The target is a HEPN AbiU2-like domain-containing protein from Gammaproteobacteria, possibly a single domain of it. Its site is mostly helical, mixing hydrophobic and charged side chains, and the binder is a nanobody.

Target sequence: MEKKNKLSVDEIVESMLSSVCETSNSERVWRVLIDPVMHLEFKTQFNMYSSFMLTTSRSTFATLLMGLSRISDDQNNSMSIPKLLELAESDSNSVEIEELRHKYSDLNKTWQSLKHIRHNVYAHISANTTEFSAFERAGVTPNDLTEAANVTKEIVLSVYDLLGYDSAPYKNLHVDAKLDLQKLFRNLKAGRDVRLSGA

Starting nanobody: QVQLQESGGGLVQPGGSLRLSCAASGSTSSIALIGWYRQAPGKQRELVAAIESDGTTRYADSVKGRFTISRDNAKNTVYLQMNSLKPEDTAVYYCTADSAWEPVDYWGQGTQVTVSS

Predicted structure:
Amino acid sequence: MEKKNKLSVDEIVESMLSSVCETSNSERVWRVLIDPVMHLEFKTQFNMYSSFMLTTSRSTFATLLMGLSRISDDQNNSMSIPKLLELAESDSNSVEIEELRHKYSDLNKTWQSLKHIRHNVYAHISANTTEFSAFERAGVTPNDLTEAANVTKEIVLSVYDLLGYDSAPYKNLHVDAKLDLQKLFRNLKAGRDVRLSGA
Amino acid sequence: QVQLQESGGGLVQPGGSLRLSCAASGSTSSIALIGWYRQAPGKQRELVAAIESDGTTRYADSVKGRFTISRDNAKNTVYLQMNSLKPEDTAVYYCTADSAWEPVDYWGQGTQVTVSS
Repeated sequence: MEKKNKLSVDEIVESMLSSVCETSNSERVWRVLIDPVMHLEFKTQFNMYSSFMLTTSRSTFATLLMGLSRISDDQNNSMSIPKLLELAESDSNSVEIEELRHKYSDLNKTWQSLKHIRHNVYAHISANTTEFSAFERAGVTPNDLTEAANVTKEIVLSVYDLLGYDSAPYKNLHVDAKLDLQKLFRNLKAGRDVRLSGA
Repeated sequence: QVQLQESGGGLVQPGGSLRLSCAASGSTSSIALIGWYRQAPGKQRELVAAIESDGTTRYADSVKGRFTISRDNAKNTVYLQMNSLKPEDTAVYYCTADSAWEPVDYWGQGTQVTVSS
């Protein structure tokens, strides 16, 4: 039975662009929260607010995993990158689309590993517990997830451009999570120093 | 859970040497960094040295050239070689470990280092 509410390629790329941007921003926040250099510099602040930092880290990690799972899902009705590339391809852009397929396939190790551990990913999100050994056994590192988020955003932005749209607003909308957290922690540190100096 | 056990502390004369060990056990597969902090009486804890999973080392300015941090990955053990010890180095030394995946750290119970004549 044919679906009566098929989405156009334009609607799909718009939705995926929002999704990859949110995935990318969540990855940026997650990466700064796990950065050992940030921890060395702001150990006291991380420990004083550990419940907030841990909850935020788990929430942004969950958003990252769900976003990567959606865009790599190979179901017919999914908003996946392979499906987007299939729908966007024309005689006039076939070379460019094939280059994007190559960029996506360069991540095949990561996609297969995430697919293999999908049960553990869902259990991690729903149970609010962390079992990172499944990722390590599958050979997935935090850097692999960072690369997947960055490359998939690049691919979707490129398709947006190929369809005649202006991707510049999405390229310029990003979170500088490291700078923001450094500013926050420096303010918290300065406030603590004032309180301890005799207030 | 990760458990850290320090050893190698003790009493030493100024100019002497000690080697601290930090053995990690439990869920150690996901540690990004192991470090040493110290706390002297009446003072805040301060970073002494750290080693990342890729071997990158970091030192406090007060110990550069005197202390060396190293790792034996087969034993899940990190060492702090402390040379040319000064009375100012007297403190409880804590081993710490930072998770690679979460903003979570683990702490040992500490080992006392006393530099005194």

Residues are numbered sequentially along each chain, not by an antibody scheme. All structures and binding changes here are computational predictions, unconfirmed by measurement. Each trial edits the working design, the best so far, and edits always name binder residues.

Trial 1 makes L33R in CDR1 and D105E in CDR3. The leucine packs on target P36 and L40, while the aspartate forms a salt bridge with target K43 and a hydrogen bond with N47. The calculation disfavors the pair. R33 loses L40, E105 loses N47, and binder D98 parts from K43, so a thinner interface may be responsible.

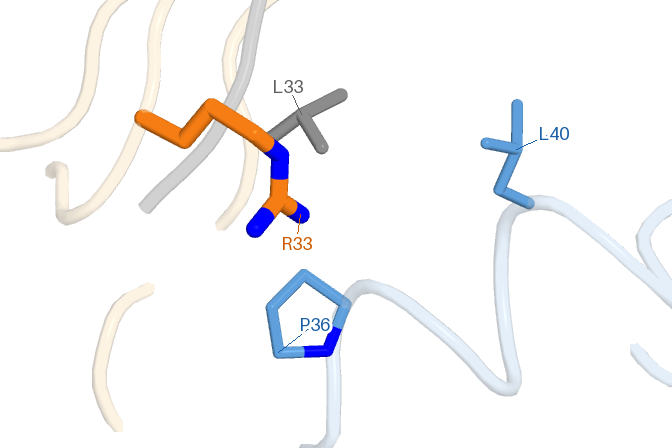
L33R beside target P36 and L40, with the old side chain gray, the new one orange and target residues blue. Throughout, dashed lines are the polar contacts of just the one model drawn; the text counts only contacts that most of the models share.

Trial 2 tries T96Y and V104N in CDR3, where the threonine grazes target K43 and the valine grazes H39 and L54. This is strongly disfavored. No reliable binding mode emerges, so contacts cannot explain the result.

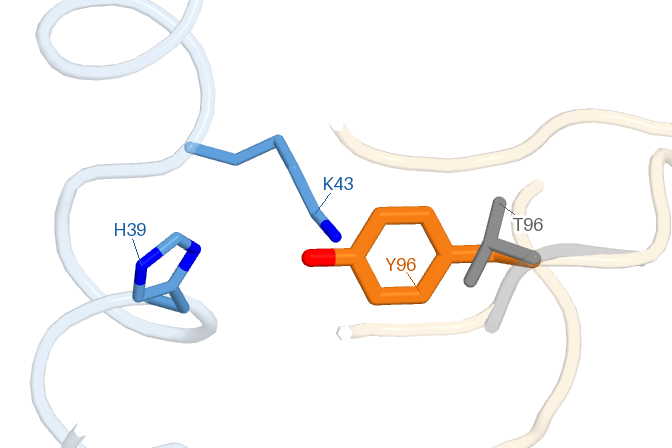
T96Y laid onto the earlier design's pose, with target H39 and K43.

Trial 3 combines L33S and D105N, again replacing the residues that meet target P36 and L40, and K43 and N47. The calculation is indifferent, and the working design stays. S33 only brushes P36, and N105 keeps N47 without the salt bridge. Neither the leucine's packing nor that charge pair seems indispensable.

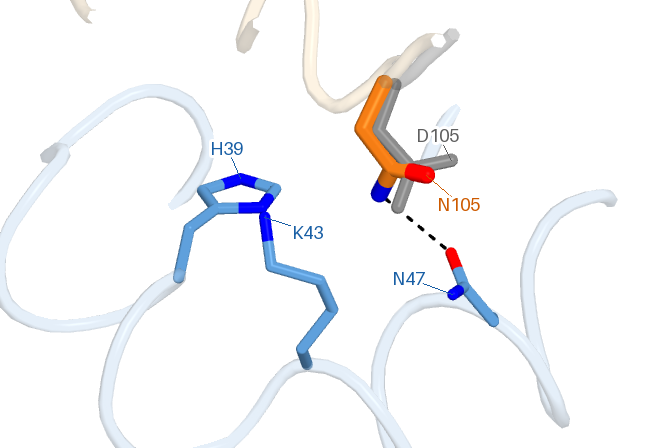
D105N with target H39, K43 and N47.

Trial 4 makes W101Y and E102L in CDR3. The tryptophan nestles among target W30, F61, F132, F135, V140, T141 and P142, hydrogen bonding to W30 and E136. The glutamate lies against target L54 and F132 and pairs with target R58. The calculation strongly disfavors the variant and finds no dependable pose. A smaller ring and a lost charge could each undermine the loop's anchoring.

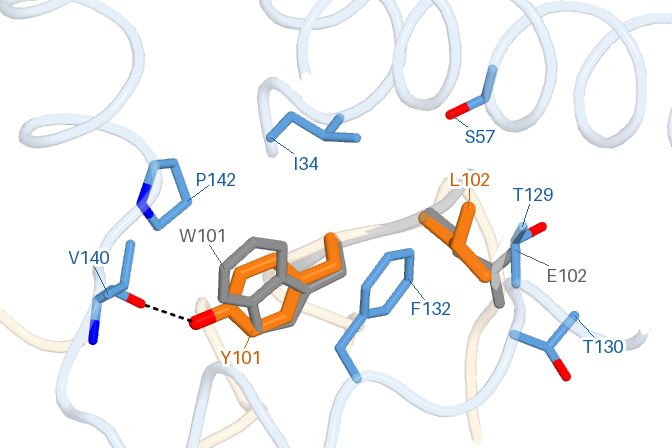
W101Y and E102L with target residues including I34, S57, F132 and P142.

Trial 5 introduces A50P in CDR2, where alanine touches target L40, and D105Y, replacing the partner of K43 and N47. The pair is disfavored. Y105 packs on target H39, K43 and F46 but forms no polar bonds, while P50 scarcely reaches L40. Proline may also strain its strand.

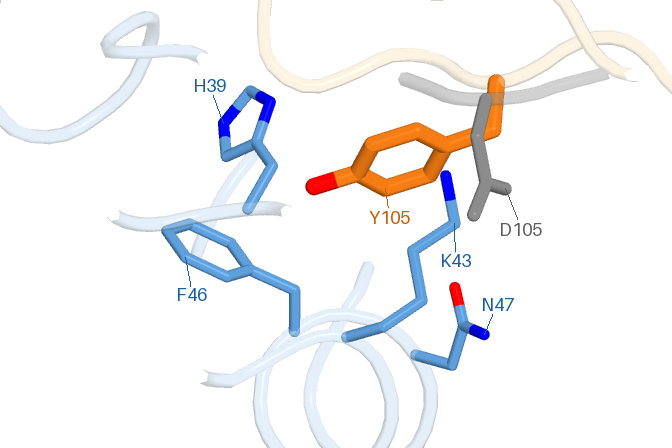
D105Y with target H39, K43, F46 and N47.

Trial 6 makes S29D in CDR1 and D98L in CDR3, replacing a hydrogen bond to target E136 and a salt bridge to K43. The calculation favors the pair, and both edits join the working design. D29 rests against E136, while L98 packs on target P36 and H39. This nonpolar contact plausibly outweighs the lost bridge, since binder D105 still pairs with K43.

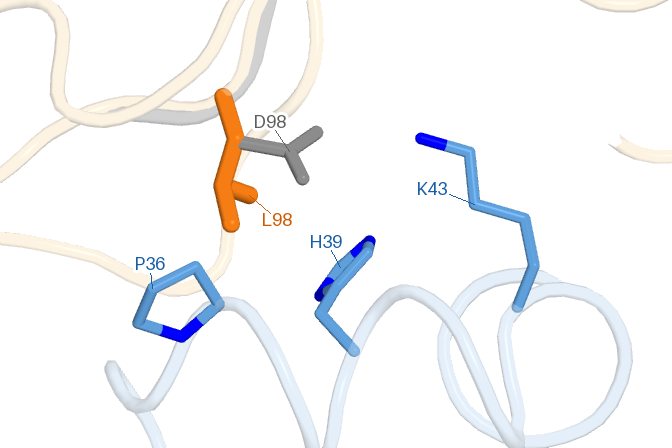
D98L with target P36, H39 and K43.

Trial 7 tests E102D and P103M. The glutamate meets target L54, F132 and R58, and the proline sits against F46, M53, L54 and S57. The result is strongly disfavored. D102 keeps the salt bridge but loses L54, while M103 retains proline's partners and adds H39. Shorter reach or a loosened backbone may be the cost.

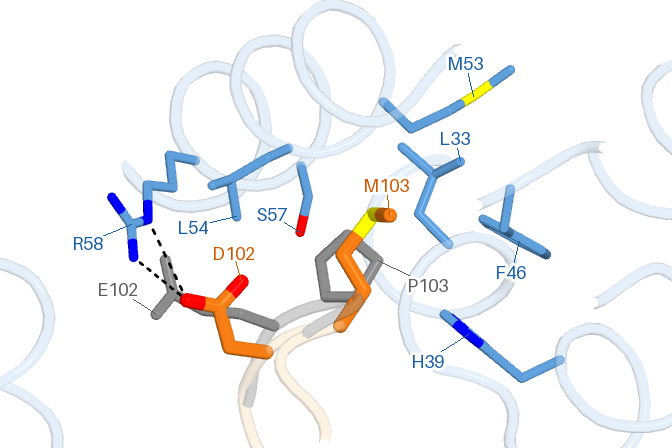
P103M and E102D with target residues including F46, M53, L54 and R58.

Trial 8 pairs A50Y, at a position now without steady contact, with D105H, where aspartate currently bonds to target H39 and K43. The calculation strongly disfavors them. Y50 reaches target L40 and H105 holds H39, but both H105 and framework W107 are left without K43. The bulkier residues may shift this side of the interface.

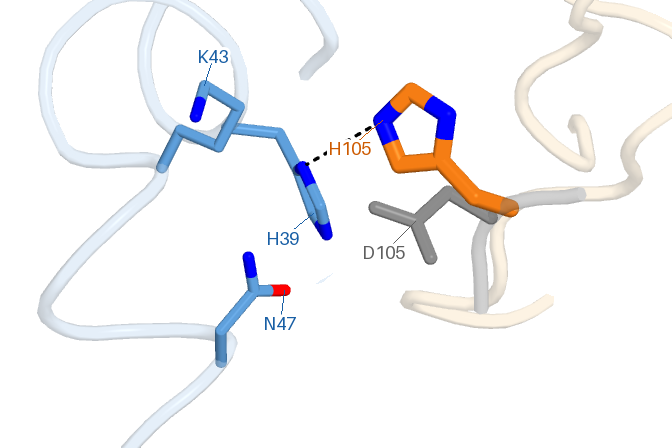
D105H with target H39, K43 and N47.

Trial 9 makes A32G in CDR1, where alanine has no steady contact, and A100Q in CDR3, where it skims target I34 and P142. These edits are favored and carried forward. Q100 packs on P142, binder E52 gains target P36, and G32 makes no steady contact. Longer reach or a more accommodating CDR1 could account for the gain.

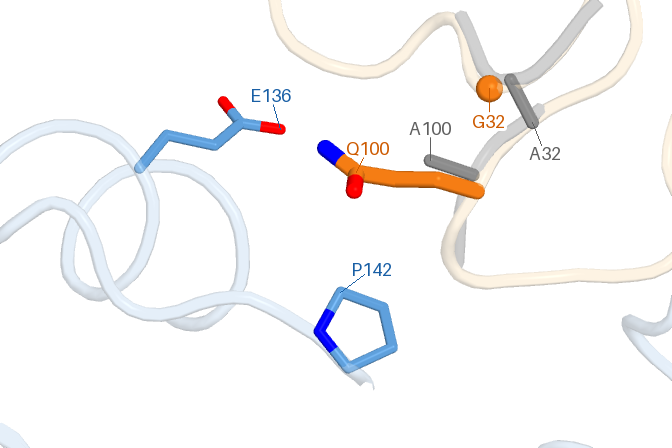
A100Q and A32G with target E136 and P142.

Trial 10 applies Q100E and D105T to the residues touching target P142 and K43, respectively. The calculation disfavors this combination. E100 keeps P142 but brings a negative charge near target E136, and T105 merely grazes H39 and K43. Repulsion and the loss of polar bonds at 105 may both contribute.

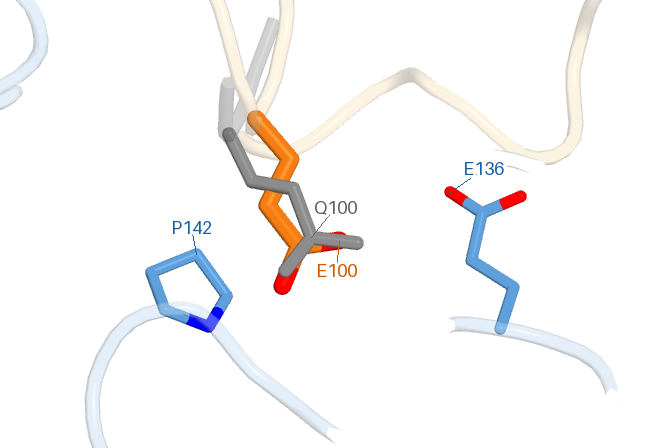
Q100E with target E136 and P142.

Trial 11 makes P103Y and V104A. The proline contacts target F46, M53, L54 and S57, and the valine just reaches L54. The variant is strongly disfavored. Y103 packs widely and hydrogen bonds to target F46, N47 and S57, while A104 loses contact. The added contacts do not explain the result, though proline's rigidity may be missed.

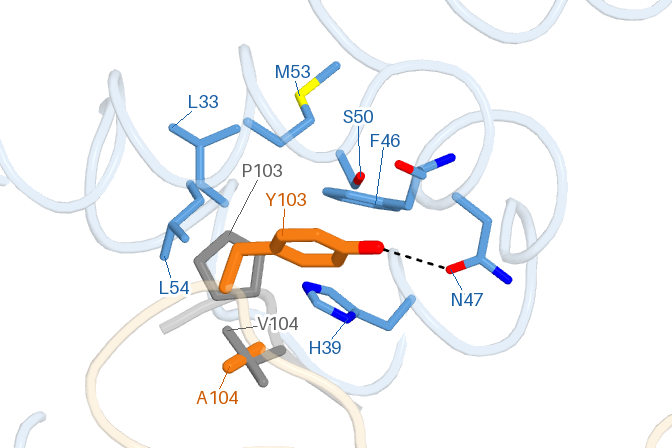
P103Y and V104A with target residues including H39, F46, N47 and M53.

Trial 12 combines R58K in the binder's CDR2, which lightly touches target V37 and L40, with E102I, replacing the partner of the target's own R58. The calculation strongly disfavors it. K58 still brushes L40, and I102 packs on target L54 and F132 but cannot form the salt bridge. Packing alone seems insufficient here.

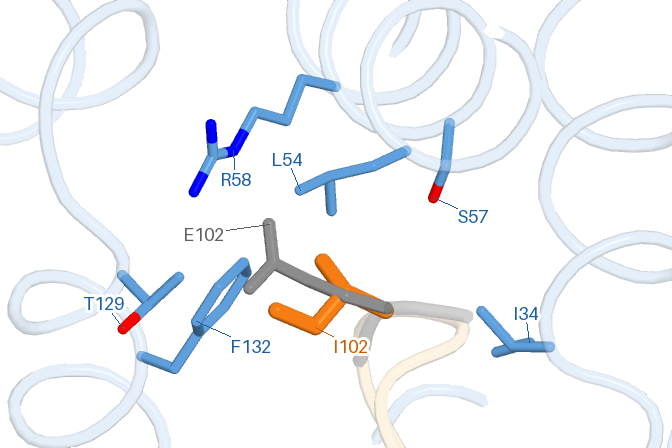
E102I with target residues including L54, S57, R58 and F132.

Trial 13 makes D29S, replacing the aspartate beside target E136, and D54G at a CDR2 position without steady contact. The calculation sees little difference, so neither is kept. S29 regains its hydrogen bond to E136. This hints that the gain in trial 6 owes more to D98L than to S29D.

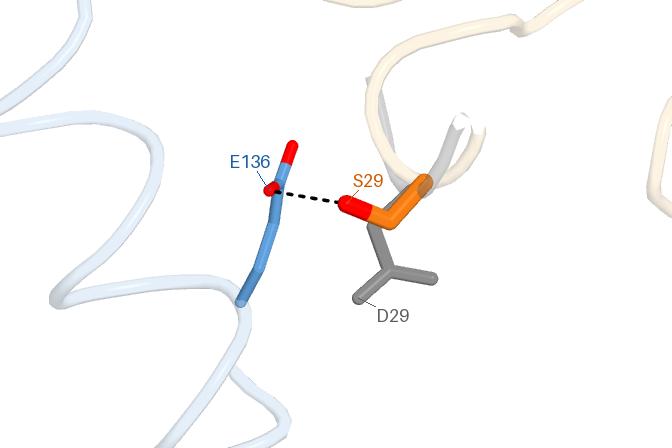
D29S with target E136.

Trial 14 tries E52L in CDR2, where glutamate packs on target P36, and D105E, where aspartate pairs with K43. The pair is favored by the calculation and enters the working design. L52 offers P36 a nonpolar surface, and the longer E105 hydrogen bonds to target H39 and N47 while keeping K43. Either could help, and D105E's different showing in trial 1 suggests that context matters.

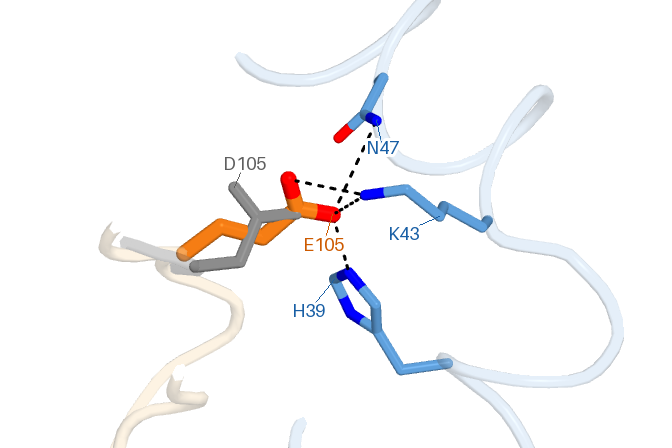
D105E with target H39, K43 and N47.

Trial 15 makes D29L beside target E136 and P103R against F46, M53, L54 and S57. It is strongly disfavored. L29 stays on E136 and R103 bonds to target H39, but binder S30, L98 and E105 lose contacts with E136, P36 and N47, respectively. A long, charged side chain in proline's place may displace its neighbors.

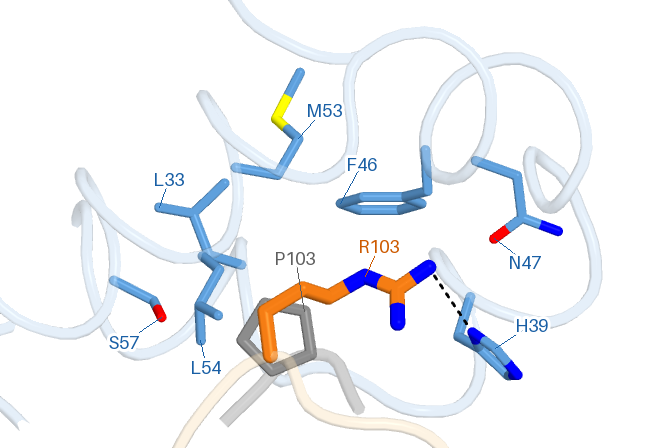
P103R with target residues including H39, F46, M53 and L54.

Trial 16 introduces W101T and P103L, replacing the ring among target W30, F61, F132 and F135 and the proline against F46, M53 and L54. The calculation strongly disfavors this and yields no trustworthy pose. Threonine probably cannot fill the aromatic pocket, and leucine cannot restrain the backbone as proline does.

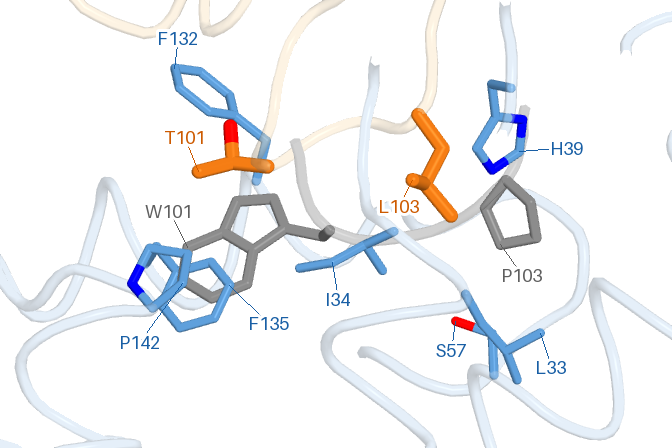
W101T and P103L with target residues including H39, S57, F132 and F135.

Trial 17 makes Q100P, at the contact with target P142, and E102Q, at the salt bridge to target R58. The pair is strongly disfavored. P100 only skims target I34 and P142, while Q102 hydrogen bonds to S57 and the R58 backbone. Neutral bonds may not replace the charge pair, and proline could distort the loop.

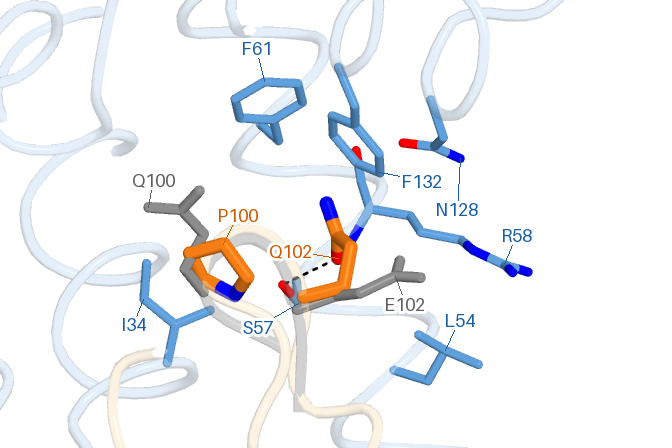
E102Q and Q100P with target residues including I34, L54, S57 and R58.

Trial 18 tests D29H and L33W, at CDR1's contacts with target E136 and with P36 and L40. The calculation strongly disfavors them. Both new residues keep those partners, although binder E105 loses target N47. The contacts explain little, but the tryptophan may crowd the site.

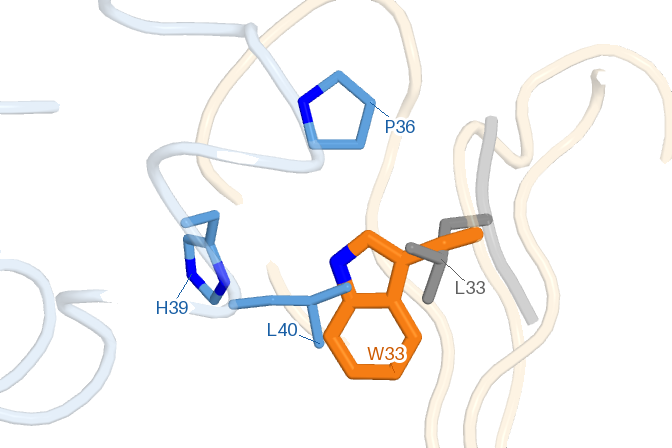
L33W with target P36, H39 and L40.

The best design comes from trial 14 and carries S29D, A32G, E52L, D98L, A100Q and D105E. The calculation strongly favors it over the start and models its interface with confidence.

Final nanobody: QVQLQESGGGLVQPGGSLRLSCAASGSTDSIGLIGWYRQAPGKQRELVAAILSDGTTRYADSVKGRFTISRDNAKNTVYLQMNSLKPEDTAVYYCTALSQWEPVEYWGQGTQVTVSS

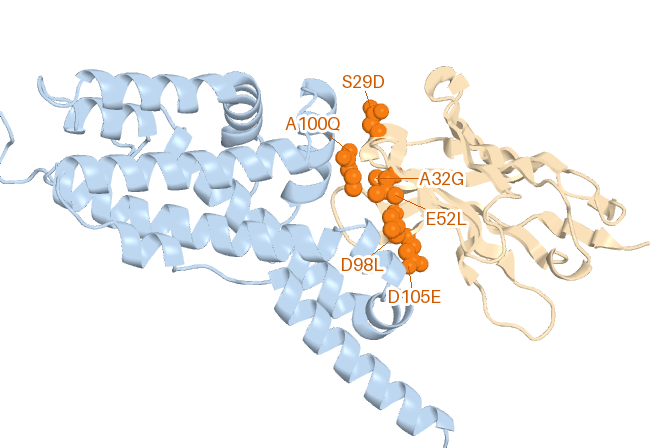
The final complex, with the target pale blue, the binder pale orange and side chains that differ from the start as orange spheres.

Against this target, the predictions favor an intact CDR3 core: W101 in the target's aromatic pocket, E102 pairing with target R58 while reaching L54 and F132, and a compact, rigid P103 against F46, M53 and L54. Every variant altering these residues is strongly disfavored, although each carries two edits.

Around that core, they favor leucines at binder positions 52 and 98 near target P36, a neutral glutamine at 100 against P142, and glutamate at 105 reaching H39, K43 and N47. These too arrive in paired edits, so their individual contributions are uncertain. Binder Y37 and W107 pack on target K43, and binder L33 and L47 on L40. Position 29 appears to accept serine or aspartate.

The predictions argue against more negative charge near target E136, large side chains at binder position 33, aromatic rings at 105, and giving up the proline at 103 for extra contacts.